User: The target is a DUF86 domain-containing protein from Actinomycetota.

Target sequence: MVDEARVARLLRSVTDDLAVLRAEAAADRDRRADRLWLSGVKYLFVTAIEGCVDVAQHVCSSEGWGPPATNADALRLLGRHGFVDDEVAQRVARAVGFRNVLVHDYVEVDDEIVVARLGDLSDLEAFVAAVAARL

Starting antibody Fv, numbered sequentially along each chain: VH: EVKLVESGGDLVKPGGSLKLSCAASGFTLEDDWTSWVRQTPDKRLEWVATIPGRFGIKYYPDSVKGRFTISRDNAKNTLYLQIDSLKSEDTAIYFCARKFLVYYFDYWGQGTSVTVSS VL: DIVMTQSPATLSVTPGDRVSLSCRASQTVHKNLHWYQQKSHESPRLLIKFTSKLVSGIPSRFSGSGSGSDFTLSINSVEPEDVGVYYCQNKHSLITTFGGGTKLEIK

The predicted pose of the binder on its target:
Amino acid sequence: MVDEARVARLLRSVTDDLAVLRAEAAADRDRRADRLWLSGVKYLFVTAIEGCVDVAQHVCSSEGWGPPATNADALRLLGRHGFVDDEVAQRVARAVGFRNVLVHDYVEVDDEIVVARLGDLSDLEAFVAAVAARL
Amino acid sequence: EVKLVESGGDLVKPGGSLKLSCAASGFTLEDDWTSWVRQTPDKRLEWVATIPGRFGIKYYPDSVKGRFTISRDNAKNTLYLQIDSLKSEDTAIYFCARKFLVYYFDYWGQGTSVTVSS
Amino acid sequence: DIVMTQSPATLSVTPGDRVSLSCRASQTVHKNLHWYQQKSHESPRLLIKFTSKLVSGIPSRFSGSGSGSDFTLSINSVEPEDVGVYYCQNKHSLITTFGGGTKLEIK
């Protein structure tokens, strides 16, 4: 059985990260010039996506689905088993690839890709809403 | 047991200012999202402010932006609403409410009454 | 901003009646639509979250349905204690919006 209190805590952490990212999507030129700004944005994407993975891993473990072969597979399993809509699961599973680039190629990541992702948080927001609706 | 208790409502003149308080117990304000929602005399409900948990920015509808300020004292576990440049349309019962994430209000206080009259 | 339109404004019924309360959003809110009950001299109380999920402790005679922009709260056999005002609420982006309410009263 899914531990609803644990899932709610994970979703709150993700929601807090997304609230900051949404605010920073409106950042002006002077704020974006701050050396720490982009690093903070990258970090919050990492923690937000990791929170979504943690939810998926917990649900899979609790339901006996898997074990998933990868973190992205954990998210896809939620869609295959109907815990969330499959389209939502696939969208957030692709975000794991973005998280991996941020973690492994932090210095080399294309800043314009990060800024473009900041303009569209809908994949992560849809996942949070879909999981929250199951609580 | 989650409880929210509002206070500070009063009869005030247009153009004045008022600060409402909401004492929270059974949960820690900085761990959750909380809001102010008002009910006007015609029984309509209107959301007027939200403060997120530990991170993020405060949110307001355009109708009150610039006049209303939500704030929190974590040591006292108390939520505040500062209302400046009071208008007759601000006459309402003001509720403090806890949000589940960003979606719905799972706990409400009993409300505090604000009347703006000459 | 999303406009939430509730109808009817007032509904007068006899105990035991099956009733439906309508809420229409001006644009899609998917399933992010919640229902509250407010009895006289009380605070609002959450009845239904995410369109159709009944809150623990709420009587099973209450149910919710719909999707996108059209939503319904149903009471399959009205009790005298159900008198009050019913509100729908959505969140779109960072904006929270309530409907105007439907007053339920007993003839």

Expert: All structures and binding effects here are computed predictions, not measurements.

User: Verdict on heavy F55Y with light L94F?

Expert: Beneficial, as predicted. In CDR-H2, heavy Phe55 rests against target Asp16, and tyrosine extends that contact to Val20. In CDR-L3, light Phe94 keeps leucine's contact with target Arg22 and adds Ala19. Heavy Phe100 also gains target Ala132. The larger side chains plausibly cover more helix surface, though neither can be credited alone. This variant becomes the incumbent.

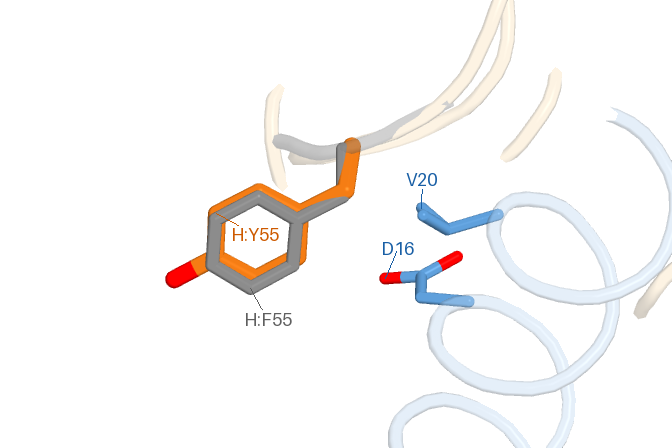
Heavy F55Y beside target Asp16 and Val20, with the old side chain gray, the new one orange and target residues blue. Only one of the repeated predictions is pictured each time, with dashes for its possible hydrogen bonds; the text follows the consensus of the predictions, so the two can differ.

User: Is the light F50I variant worth pursuing for binding?

Expert: No, it is predicted to bind far worse. Light Phe50 in CDR-L2 lies across target Ala132 and Ala133, whose small side chains offer a good surface for a flat ring. With isoleucine, the complex cannot be modelled reliably, so the cause is uncertain. The incumbent stays.

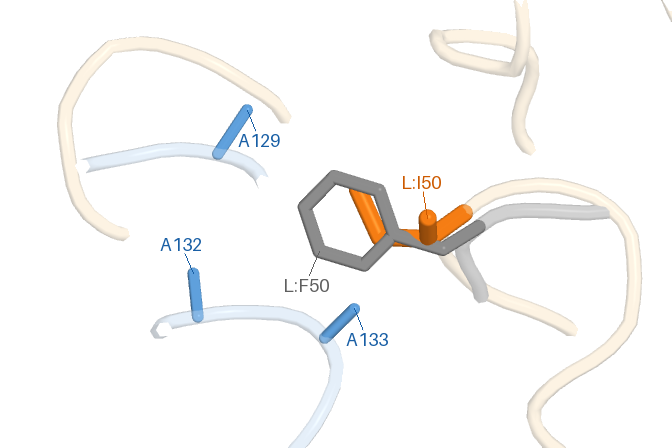
Light F50I with target Ala129, Ala132 and Ala133.

User: I'm tempted to drop heavy V102Q with light N32R from the panel. Would that mean missing a better binder?

Expert: No, predicted binding declines sharply, so the pair is dropped. In CDR-H3, heavy Val102 only grazes target Thr15, while glutamine presses against it. In CDR-L1, light Asn32 has no lasting contact, while arginine brushes target Ala126 and Ala129. These added contacts don't explain the decline, although crowding a polar amide into the interface could be costly.

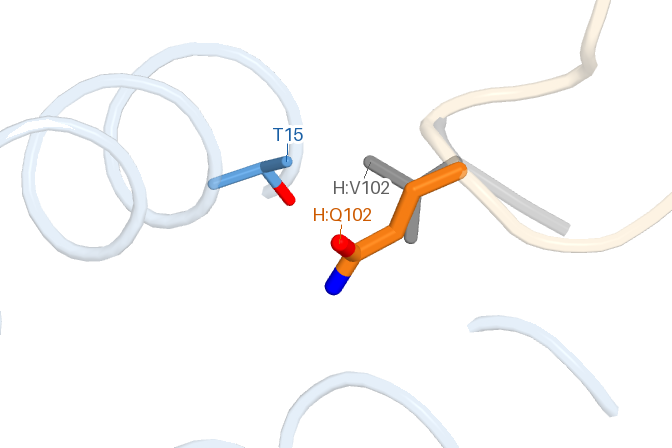
Heavy V102Q beside target Thr15.

User: Describe the change in predicted affinity resulting from heavy D32Y with light S93K.

Expert: Predicted affinity rises, and both replacements carry forward. Heavy Asp32 in CDR-H1 forms a salt bridge with target Arg12, which tyrosine trades for a faint touch. Light position 93 in CDR-L3 makes no stable contact as serine or lysine. The contacts leave the gain unexplained, but the salt bridge appears dispensable.

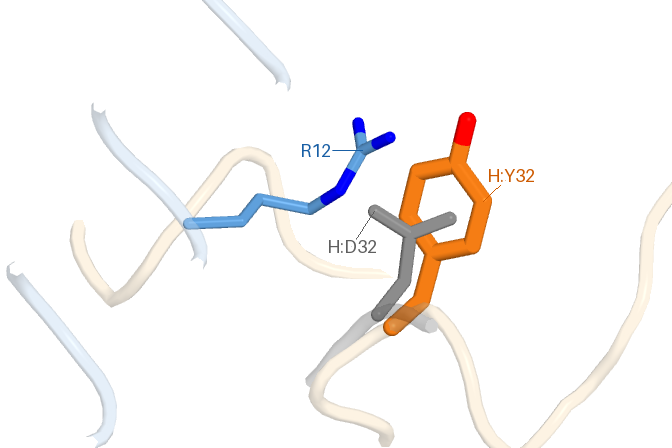
Heavy D32Y beside target Arg12.

User: Verdict on light F50T?

Expert: Neutral in the prediction, so the incumbent stays. Threonine keeps phenylalanine's contact with target Ala133 but loses Ala132. Heavy Phe100 also loses Ala132, and hydrogen bonds disappear from heavy Trp33 to target Asp16 and from light Lys53 to the target Arg134 backbone. A new one from heavy Tyr32 to target Arg12 may compensate. The ring thus seems optional, and since threonine is branched like isoleucine, branching alone cannot explain the earlier result.

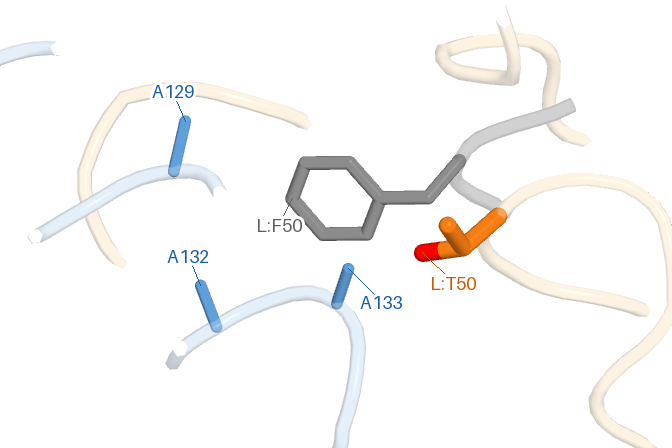
Light F50T with target Ala129, Ala132 and Ala133.

User: Is the variant with heavy D31T and L101F worth pursuing for binding?

Expert: No, its predicted binding is much weaker, and the incumbent remains. Heavy Asp31 in CDR-H1 makes a backbone hydrogen bond with target Arg12, and heavy Leu101 in CDR-H3 nestles against target Leu11 and Arg12. The variant yields no trustworthy arrangement. Phenylalanine may be too bulky, but losing a negative charge near the arginine could also matter.

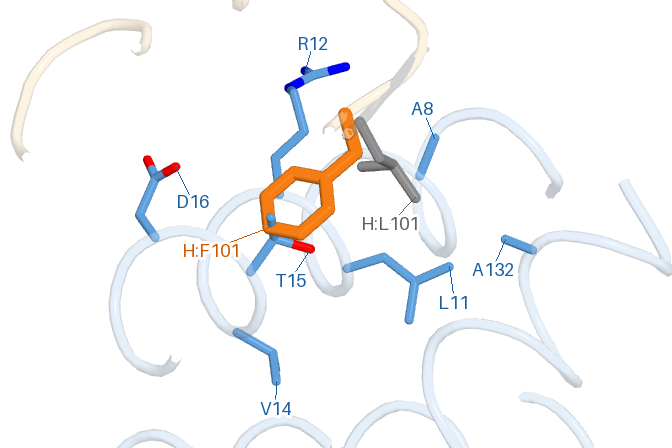
Heavy L101F, laid onto the earlier design's pose, near target Leu11, Arg12 and Thr15.

User: Would dropping light K91V mean missing a better binder?

Expert: Yes, it is predicted to bind better and becomes the incumbent. Neither lysine nor valine at this CDR-L3 position holds a target contact. Elsewhere, heavy Phe100 gains target Ala8, while heavy Tyr55 loosens from target Val20. The benefit is probably indirect, perhaps because a compact, uncharged side chain supports the neighbouring loops better.

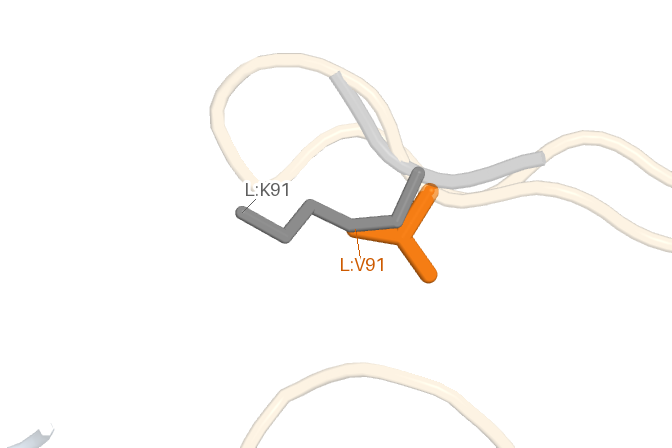
Light K91V, with no target residue close enough to be drawn.

User: How does predicted affinity change with heavy Y103L?

Expert: Predicted affinity falls steeply, so the incumbent keeps its tyrosine. Heavy Tyr103 in CDR-H3 covers target Ala129 and Ala132 and hydrogen-bonds to the Ala129 backbone. Leucine retains only the side-on contact with Ala129, and light Lys49 loses its hydrogen bond to the target Leu135 backbone. New contacts from heavy Val102 to target Thr15 and light Lys93 to target Arg22 apparently cannot compensate. The ring, its hydroxyl or both may matter.

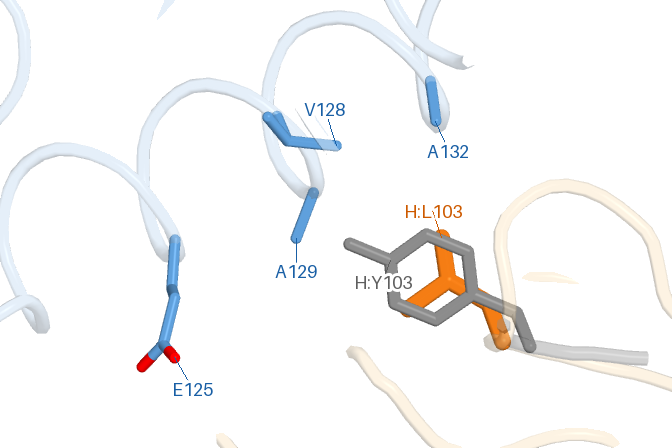
Heavy Y103L with target Glu125, Val128, Ala129 and Ala132.

User: Verdict on heavy Y55T with Y103M?

Expert: Strongly detrimental in the prediction, and neither carries forward. Heavy Thr55 sits closer against target Val20 than tyrosine does. Heavy Met103 reaches target Val128 as well as Ala129 and Ala132, but lacks the backbone hydrogen bond. Heavy Phe100 loses target Ala8 and Leu135, and light Lys49 again loses its bond to Leu135. The replacements aren't separated, but the resemblance to Y103L suggests that greasiness alone is insufficient at heavy 103.

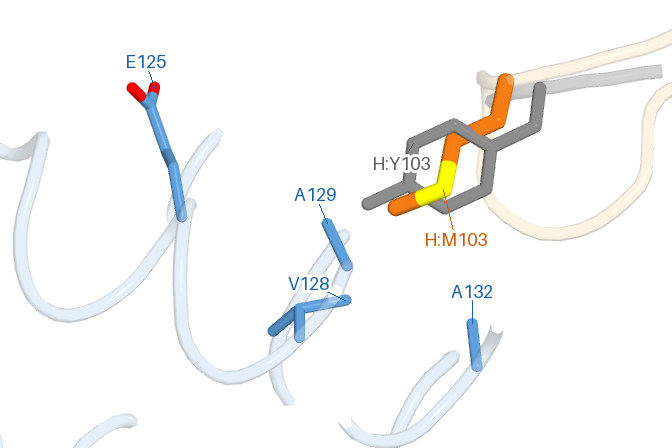
Heavy Y103M with target Glu125, Val128, Ala129 and Ala132.

User: Is light N32R with T96V worth pursuing for binding?

Expert: Yes, it is predicted to bind better, and both join the incumbent. Where asparagine makes no lasting contact, light Arg32 skims target Glu125, Ala126 and Ala129, perhaps drawn by the glutamate's charge. Light position 96 in CDR-L3 stays off the target as threonine or valine. Credit can't be divided, but arginine's tolerance here casts suspicion on heavy V102Q in the earlier pairing.

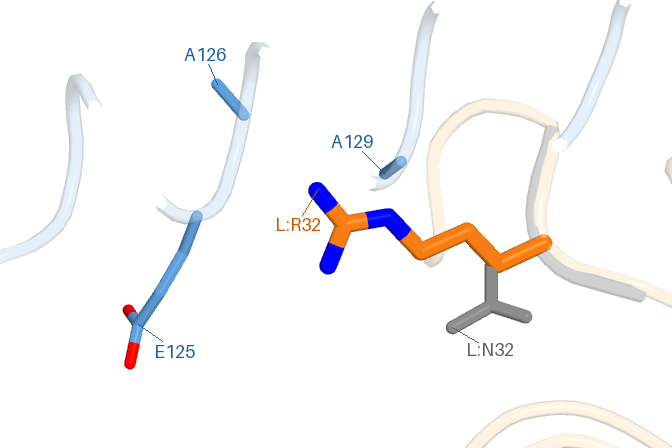
Light N32R near target Glu125, Ala126 and Ala129.

User: Suppose I drop heavy P52T with R54K. Would I miss a better binder?

Expert: Yes, predicted binding improves, making this the incumbent. Heavy Thr52 edges up to target Asp16, which proline doesn't steadily reach. Heavy Lys54 turns arginine's glancing contact with Asp16 into close packing and a backbone hydrogen bond. Heavy Tyr55 also settles against Asp16 and heavy Ile57 against target Ala19 and Val20, although heavy Phe100 loses target Ala8. Together, the replacements may let CDR-H2 fit the helix more snugly.

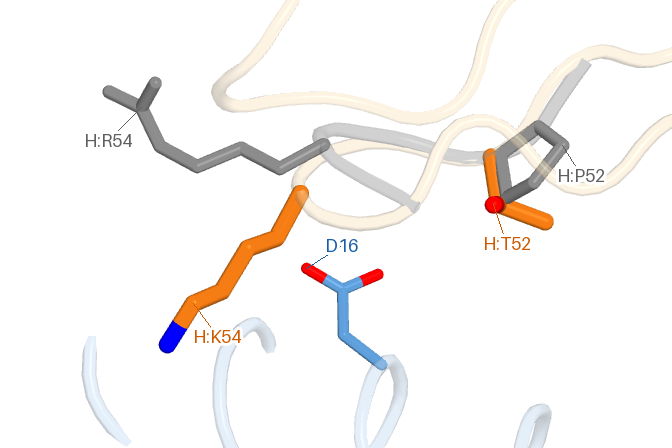
Heavy R54K and P52T beside target Asp16.

User: Describe the change in predicted affinity from heavy Y55A with Y103F.

Expert: Predicted affinity holds about steady, leaving the incumbent in place. Alanine gives up heavy Tyr55's contact with target Asp16 and hydrogen bond to Asp17, and only grazes Val20. Heavy Lys54 also lets go of Asp16. Heavy Phe103 lacks tyrosine's hydrogen bond but covers target Val128, Ala129 and Ala132. Set beside leucine and methionine, this suggests that the ring matters more than the hydroxyl at heavy 103, though the two replacements could offset each other.

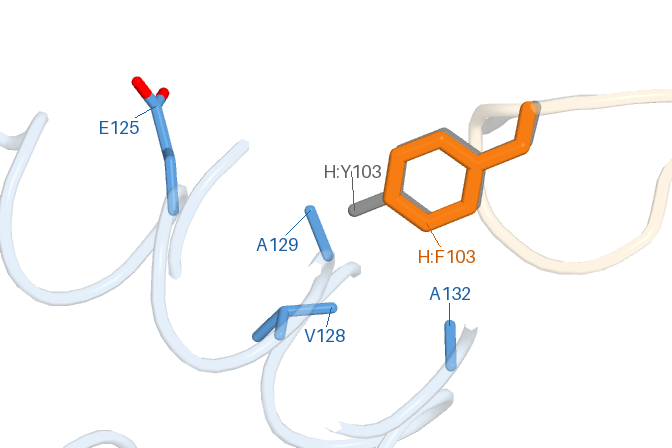
Heavy Y103F with target Glu125, Val128, Ala129 and Ala132.

User: Verdict on heavy G53A with L101F?

Expert: Predicted to be very detrimental, so the incumbent stands. Heavy position 53 only brushes target Asp16 as glycine or alanine. Heavy Leu101 fits against target Leu11, Arg12 and Thr15, whereas phenylalanine leaves Thr15 and adds Ala8, Ala132 and Leu135. Meanwhile, heavy Tyr32 loses its hold on target Arg12, and heavy Trp33 loses target Thr15. The ring may displace these neighbours. Both variants containing it fare badly, though neither isolates it.

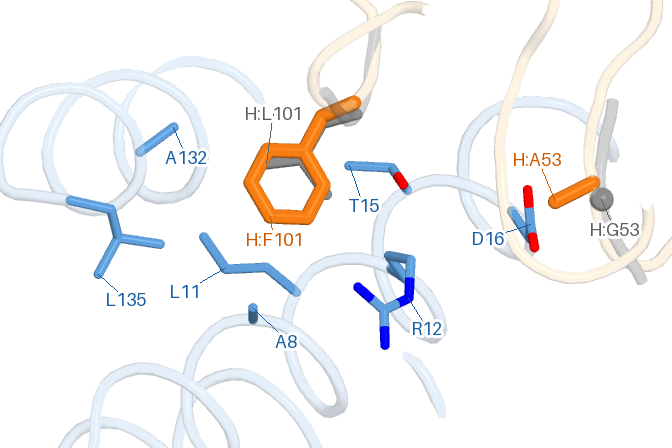
Heavy L101F and G53A with target Ala8, Leu11, Arg12, Thr15, Asp16, Ala132 and Leu135.

User: Is light T51A worth pursuing for binding?

Expert: No, predicted binding is essentially unchanged, and the incumbent stays. Neither threonine nor alanine at this CDR-L2 position makes a lasting target contact, which fits the lack of effect.

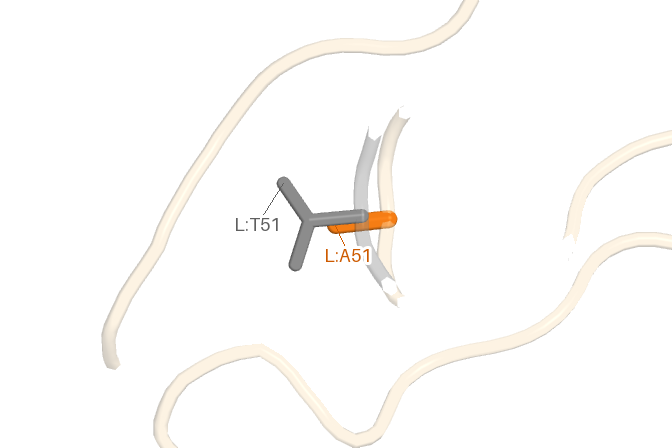
Light T51A, with no target residue near enough to be drawn.

User: Which design is best overall, and what does this target want?

Expert: The best carries heavy D32Y, P52T, R54K and F55Y with light N32R, K91V, S93K, L94F and T96V. Its interface is confidently modelled, and its predicted binding is far better than the starting design's.

Final sequence: VH: EVKLVESGGDLVKPGGSLKLSCAASGFTLEDYWTSWVRQTPDKRLEWVATITGKYGIKYYPDSVKGRFTISRDNAKNTLYLQIDSLKSEDTAIYFCARKFLVYYFDYWGQGTSVTVSS VL: DIVMTQSPATLSVTPGDRVSLSCRASQTVHKRLHWYQQKSHESPRLLIKFTSKLVSGIPSRFSGSGSGSDFTLSINSVEPEDVGVYYCQNVHKFIVTFGGGTKLEIK

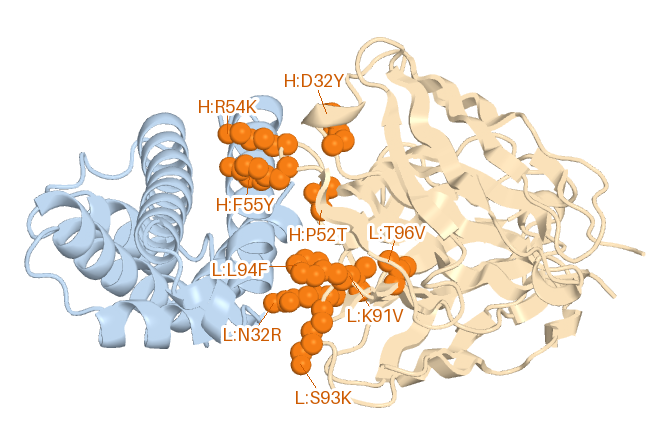
The final complex, with the target pale blue, the binder pale orange and side chains that differ from the start as orange spheres.

The predictions favor nonpolar coverage of two target helices, supported by hydrogen bonds. On the first, heavy Asp31 and Tyr32 engage target Arg12, while heavy Trp33 and Lys54 bond to target Asp16. Heavy Leu101 fits against target Leu11, Arg12 and Thr15, where leucine's size seems to suit. Heavy Tyr55, heavy Ile57 and light Phe94 cover target Ala19, Val20 and Arg22 between them, though the tyrosine appears replaceable.

On the second helix, the predictions favor an aromatic ring at heavy 103 over target Ala129 and Ala132, flanked by heavy Phe100 and light Phe50. Light Lys49 and Lys53 meet the target's terminal Leu135. Just off the interface, valine is preferred to lysine at light 91.

The predictions argue against isoleucine at light 50 and leucine at heavy 103. Less certainly, because these come only in pairs, they disfavor methionine at heavy 103, phenylalanine at heavy 101 and glutamine at heavy 102.